# Shaping a minibinder against a NUDIX hydrolase

The target was a NUDIX hydrolase from Actinomycetes.

Target sequence: MEVRFLRAEPAMAYPKGRLLAVRGGRLHVLAPDGWDPVGGPRPEGARPITRTEAEEWCRYEGVDPEVLNTVPGPA

Starting minibinder: NPNAPATPEEIAADRREFMAEFSLYDLRELRLIAYNNRETLEDWRRDGAPGKSKRQQRKRARYYRVLKEYIRMVEAQ

The two are predicted to dock like this:
Amino acid sequence: MEVRFLRAEPAMAYPKGRLLAVRGGRLHVLAPDGWDPVGGPRPEGARPITRTEAEEWCRYEGVDPEVLNTVPGPA
Amino acid sequence: NPNAPATPEEIAADRREFMAEFSLYDLRELRLIAYNNRETLEDWRRDGAPGKSKRQQRKRARYYRVLKEYIRMVEAQ
Repeated sequence: MEVRFLRAEPAMAYPKGRLLAVRGGRLHVLAPDGWDPVGGPRPEGARPITRTEAEEWCRYEGVDPEVLNTVPGPA
Repeated sequence: NPNAPATPEEIAADRREFMAEFSLYDLRELRLIAYNNRETLEDWRRDGAPGKSKRQQRKRARYYRVLKEYIRMVEAQ
């Protein structure tokens, strides 16, 4: 199951924006302890990004890029 | 004016807007939003908030304060 990454632009709720991932048709947001399923409203203007762009975001934010391999799959 | 303080009317309007937004999130996501906002305010205190007006800084602080109030209300249920 492929993972697709998205970047939501900065907003009041997420001042640095959010890194999002879709796997198995489920949207997740990157949280401090891993990936959380999104239960609230979707950020408007979230755009698809490549894995390389997601890795750059991780490095800029001080996040280990290995988290990109940990998006939960379908059970 | 990017450095002028918000008026009482603006503060009240912001609070209504913030509360309406928060009502759309579950508690887990509210806590994540609070974490992100606390981290940003702490970063800004350390680096002087480059590129952010005093108005932007005060609005972020109000947002965080209202968010904490909202979370406490939800937790009391």

Every structure and outcome here came from computational prediction, and none was confirmed by experiment.

## Mutant 1: Y25L and R60Y

We began with Y25L in a binder loop and R60Y in helix 3. The starting design had no reliable pose, so neither original residue had contacts we could trust. The calculation was indifferent to the pair. The pose remained uncertain, and the start stayed our working design.

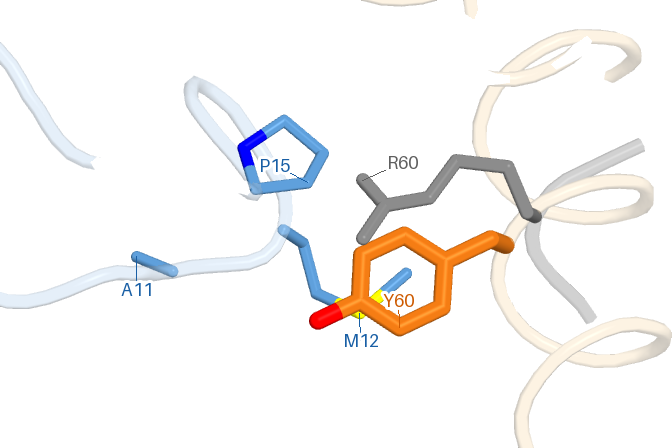
R60Y near target Ala11, Met12 and Pro15, with the old side chain gray, the new one orange and target residues blue. Throughout, dashed lines are the polar contacts of just the one model drawn; only those that persist from model to model count as bonds in the text.

## Mutant 2: D43F and Y63K

Next came D43F in helix 2 and Y63K in helix 3, again at positions without established partners. This mutant was a poorer predicted binder. It too lacked a dependable pose, so contacts could not tell us why.

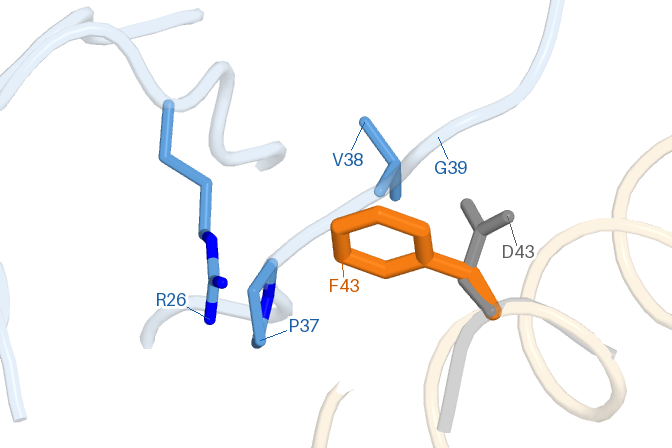
D43F near target Arg26, Pro37, Val38 and Gly39, with the old binder laid onto the new pose.

## Mutant 3: I33V and R60Y

Here I33V in helix 2 accompanied R60Y, with both original residues still unplaced. The prediction hardly moved, and neither mutation was kept. A pose did emerge, with Val33 against target Ala13 and Tyr60 against target Met12 and Pro15, but reaching that loop was apparently not enough.

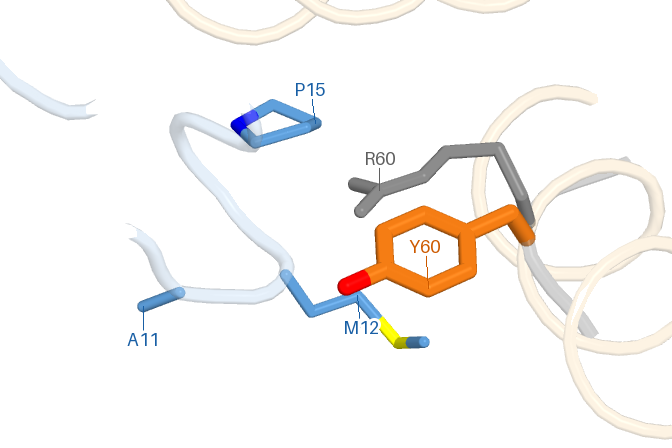
R60Y beside target Ala11, Met12 and Pro15.

## Mutant 4: R28Q and R60N

R28Q in helix 2 and R60N swapped two arginines of unknown contacts for neutral amides. Together they were expected neither to help nor to hurt. No settled pose appeared, and we stayed with the start.

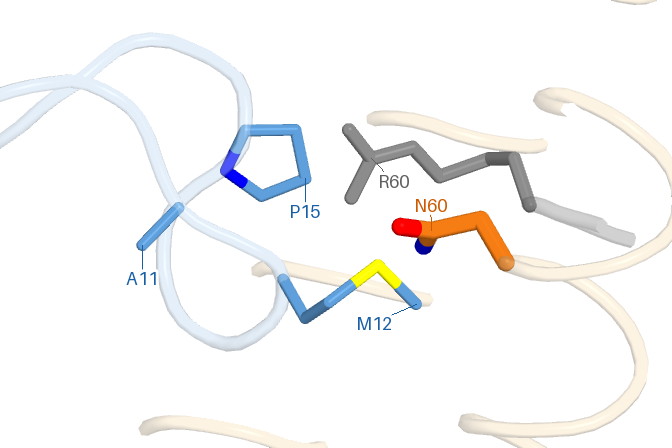
R60N beside target Ala11, Met12 and Pro15.

## Mutant 5: E21A and N36L

E21A in helix 1 and N36L in helix 2 replaced two polar residues with no defined partners. The calculation favored this mutant, which became the working design. Leu36 rested against target Tyr14 and Arg18, while Ala21 made no lasting contact. A hydrophobic side chain bridging the target's loop and strand plausibly anchored the helix, though the mutations were not tested separately.

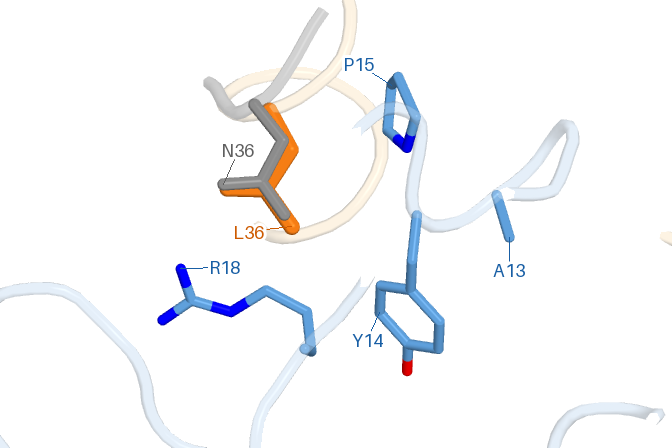
N36L among target Ala13, Tyr14, Pro15 and Arg18.

## Mutant 6: R28V

R28V removed an arginine that formed a salt bridge with target Asp36. Predicted binding was essentially unchanged, so Arg28 stayed. Val28 found no steady partner, while binder Ile33 gained contact with target Tyr14. Either the salt bridge contributed little or the new packing offset its loss.

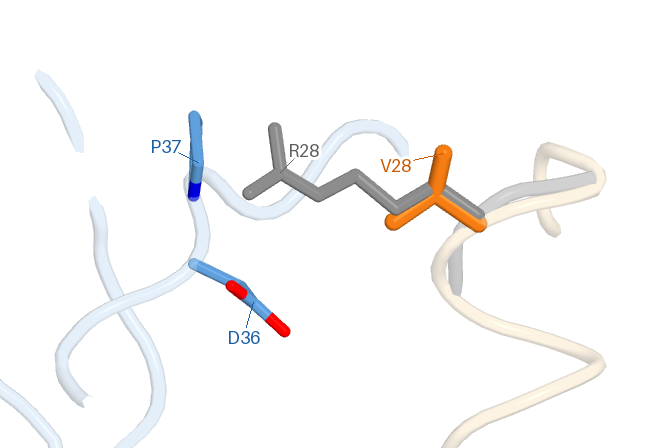
R28V near target Asp36 and Pro37.

## Mutant 7: N37Y

N37Y, in helix 2, replaced an asparagine that hydrogen-bonded to the backbone of target Met12 and Ala13 and leaned on Pro15. The result was a far poorer predicted binder and was dropped. It had no credible pose, probably because a bulky ring could not reproduce the small amide's close fit to that backbone.

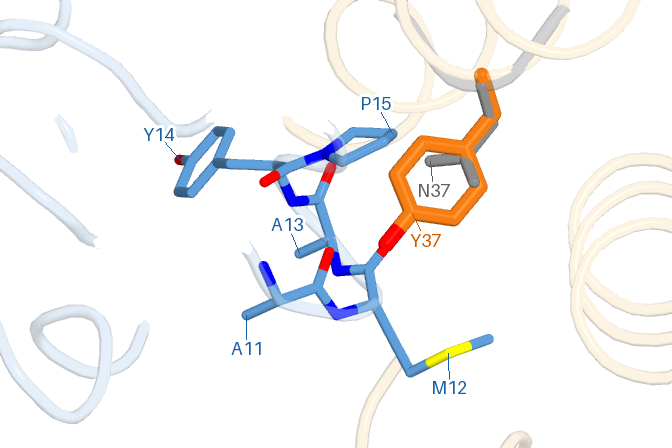
N37Y along target Ala11 through Pro15, with the mutant laid onto the earlier design's pose.

## Mutant 8: L36Y and T40F

L36Y and T40F put two aromatic rings on helix 2, where Leu36 had touched target Tyr14 and Arg18, and Thr40 had touched target Pro15. The pair was strongly favored by the calculation and entered the working design.

Tyr36 kept the leucine's partners, reached target Pro32 and hydrogen-bonded to Arg18. Phe40 covered target Pro15 and Lys16. Elsewhere, binder Leu32 and Ile33 settled against target Tyr14, binder Tyr63 bonded to the backbone of target Ala13, and binder Glu29 left target Val38. Broader packing and new hydrogen bonds likely explained the gain, but we could not divide the credit.

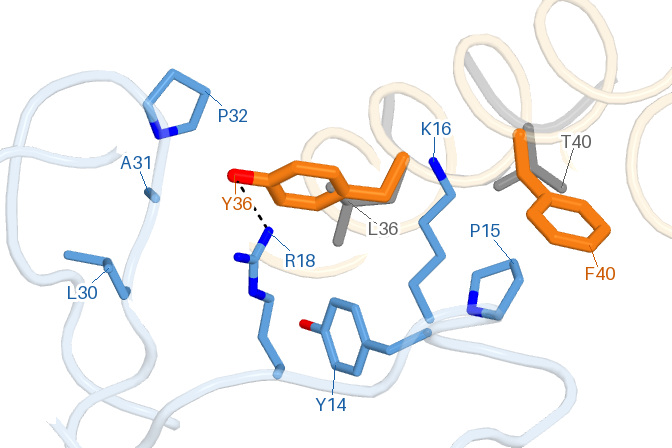
L36Y and T40F with target Tyr14, Pro15, Lys16, Arg18 and Pro32.

## Mutant 9: Y36Q and R60M

Y36Q and R60M changed both that tyrosine and an arginine that hydrogen-bonded to the backbone of target Ala11 and Met12 while lying against Met12 and Pro15. This combination was expected to hurt badly and was set aside. The pose became unreliable, perhaps because glutamine lacked the ring and methionine could not donate those hydrogen bonds.

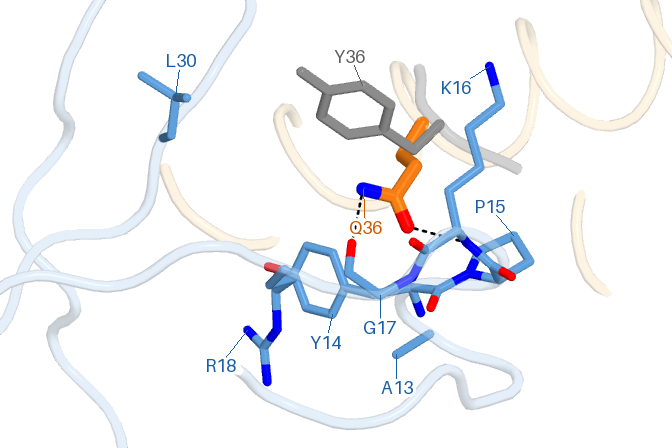
Y36Q near target Ala13 through Arg18 and Leu30.

## Mutant 10: N37S and F40W

N37S shortened the asparagine holding the backbone of target Met12 and Ala13, and F40W enlarged the ring over target Pro15 and Lys16. The calculation heavily disfavored them, and the working design stood. Ser37 had no stable contact, Trp40 touched only Pro15, and binder Tyr63 lost its bond to Ala13. Serine was probably too short, although tryptophan's bulk may also have mattered.

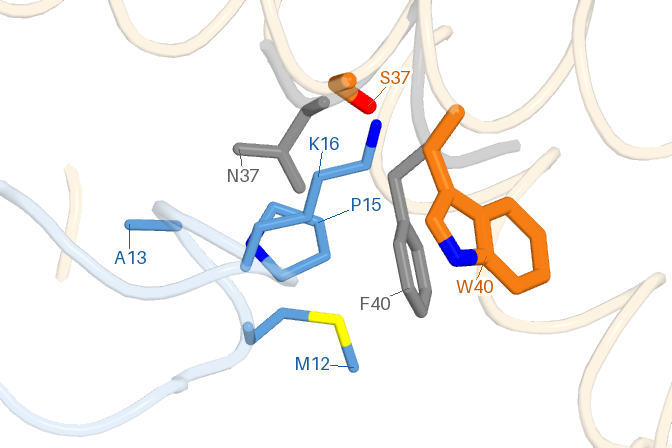
N37S and F40W with target Met12, Ala13, Pro15 and Lys16.

## Mutant 11: R60Q

With R60Q, we returned to the arginine spanning target Ala11, Met12 and Pro15. This single mutation gave a better predicted binder and was carried forward. Gln60 retained the packing and the backbone bond to Met12 but gave up the bond to Ala11. Those contacts did not explain the gain; perhaps a neutral amide was easier to shield from water than a charged group.

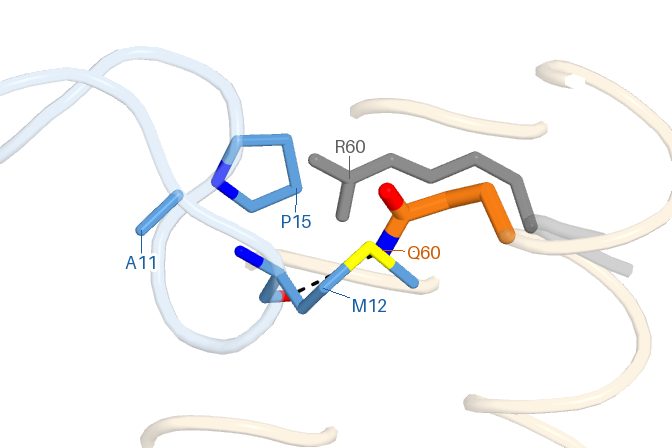
R60Q beside target Ala11, Met12 and Pro15.

## Mutant 12: D26T and I33E

D26T altered a loop residue that only grazed target Gly39, and I33E replaced an isoleucine resting on target Ala13 and Tyr14. Out came a much poorer predicted binder, which was discarded. No trustworthy pose remained. Pushing a carboxylate against a nonpolar patch was a likely cause, though D26T could have contributed.

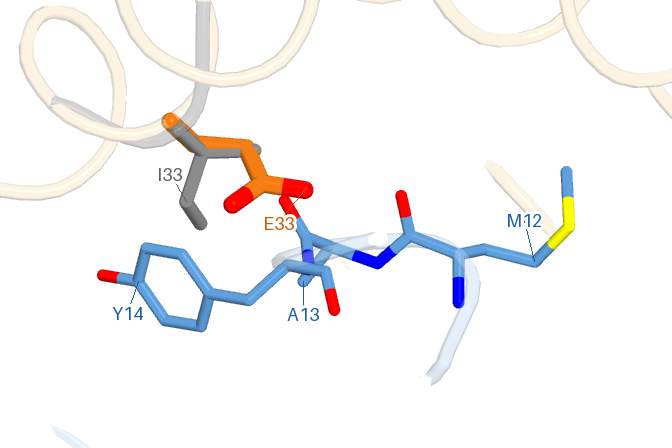
I33E near target Met12, Ala13 and Tyr14, with the mutant laid onto the earlier design's pose.

## Mutant 13: R28I and Q60S

R28I and Q60S changed the arginine lying against target Asp36 and the glutamine engaging target Met12 and Pro15. Sharply disfavored by the calculation, the pair went no further. The binder could no longer be placed with confidence. Since valine had earlier been tolerated at position 28, suspicion fell on serine's short reach, without proof.

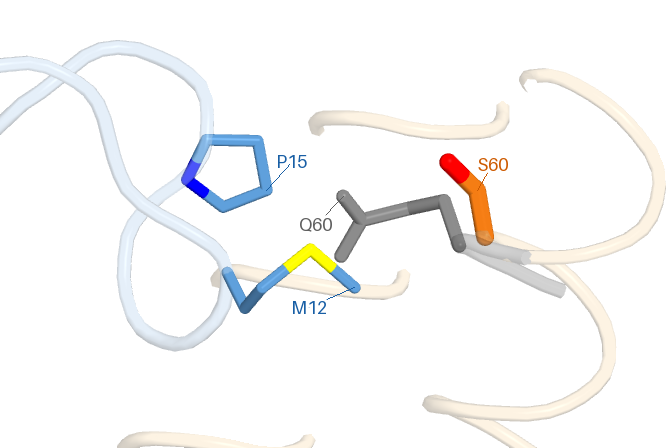
Q60S near target Met12 and Pro15, with the mutant laid onto the earlier design's pose.

## Mutant 14: Y36R

Y36R exchanged the ring that contacted target Tyr14, Arg18 and Pro32 for a flexible, positive side chain. It was expected to hurt greatly, so Tyr36 remained. Arg36 still touched Tyr14 and bonded to the backbone of target Leu30, but lost Arg18 and Pro32. A new salt bridge from binder Glu29 to target Arg18 did not compensate. Lost ring packing and repulsion from Arg18 were plausible reasons.

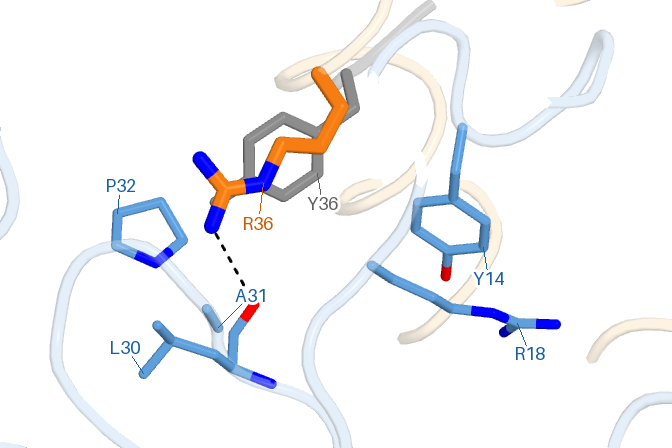
Y36R among target Tyr14, Arg18, Leu30, Ala31 and Pro32.

## Mutant 15: I33M and F40T

I33M replaced the isoleucine on target Ala13 and Tyr14, while F40T restored threonine where phenylalanine had covered target Pro15 and Lys16. The mutations were expected to help, and both joined the working design.

Each position kept its partners. In the binder's loop, Tyr25 now met target Gly40, and Asp26 nestled against target Gly39 with a hydrogen bond between their backbones. A flexible methionine and a smaller residue at 40 may together have let the binder seat more closely.

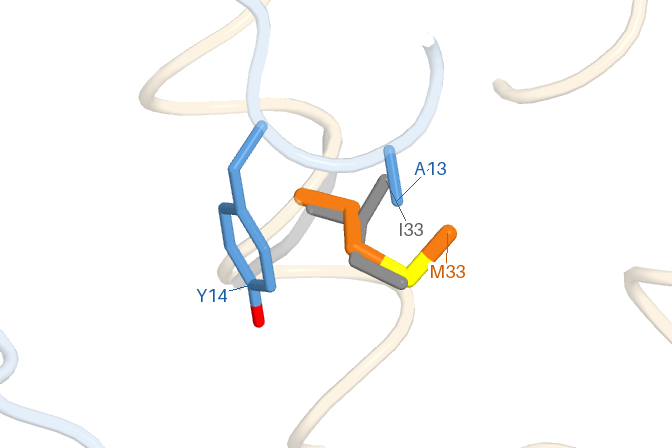
I33M beside target Ala13 and Tyr14.

## Mutant 16: E29F

E29F, in helix 2, replaced a glutamate that hydrogen-bonded to target Tyr14 and the backbone of Gly39 and Gly40. This was a far poorer predicted binder and was not kept. Phe29 pressed against target Tyr14, Val29 and Val38, but binder Leu32 lost target Tyr14 and Val29, and binder Met33 also lost Tyr14. The ring apparently sacrificed polar anchoring and displaced its neighbors.

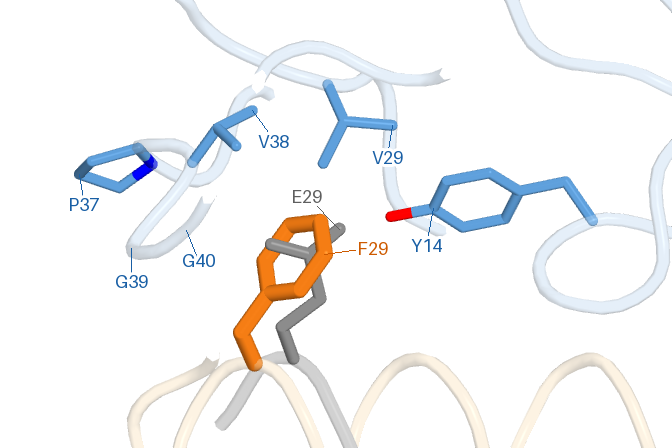
E29F among target Tyr14, Val29 and Pro37 through Gly40.

## Mutant 17: R28L and L32I

R28L and L32I altered helix 2 where Arg28 touched target Asp36 and Leu32 touched target Tyr14, Val29 and Ala31. The calculation strongly disfavored the pair, leaving the working design unchanged. Both positions kept their partners, and Ile32 added target Asp36, but binder Glu29 lost its bond to the backbone of target Gly40. Isoleucine's branching may have strained the helix, although these small contact changes hardly explained so large a drop.

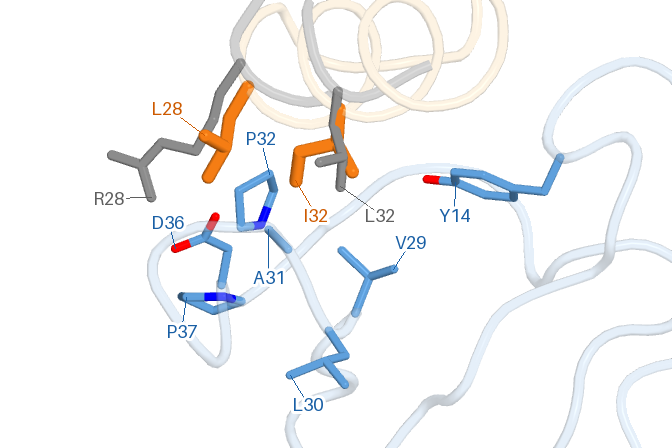
R28L and L32I with target Tyr14, Val29, Ala31 and Asp36.

## What this target wanted

The best design overall was mutant 15, carrying E21A, I33M, N36Y and R60Q relative to the start. It was a far better predicted binder than the starting design, with a confidently modelled interface.

Final sequence: NPNAPATPEEIAADRREFMAAFSLYDLRELRLMAYYNRETLEDWRRDGAPGKSKRQQRKQARYYRVLKEYIRMVEAQ

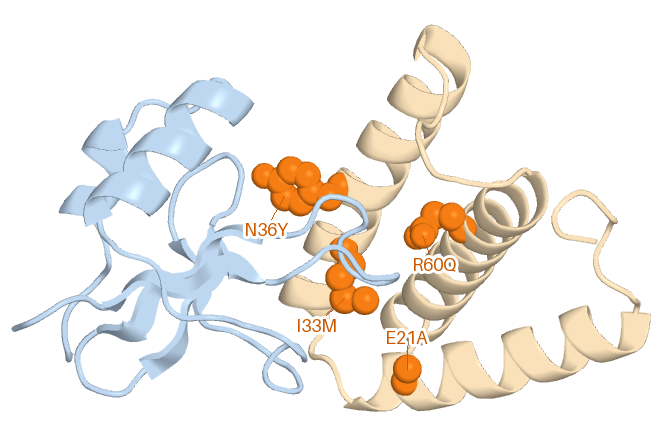
The whole final complex, with the target pale blue, the binder pale orange and side chains that differ from the start as orange spheres.

So what did the predictions favor? Binder helix 2 carried most of the interface, gathering leucine at 32, methionine at 33 and tyrosine at 36 around target Tyr14. Binder Tyr36 also reached target Pro32 and hydrogen-bonded to Arg18.

Around that core, the predictions favored polar groups that could reach the backbone of the target's loops. Binder Asn37 held target Met12 and Ala13, binder Gln60 held Met12, and binder Glu29 held target Gly39 and Gly40, supported by the binder's loop at 25 and 26. Threonine sufficed at binder position 40, near a salt bridge from binder Asp43 to target Lys16.

The clearest things to avoid, by these calculations, were aromatic replacements for binder Glu29 or Asn37 and arginine at 36. Paired mutations also warned, less conclusively, against a negative charge at 33, serine at 37 or 60, glutamine at 36 and isoleucine at 32.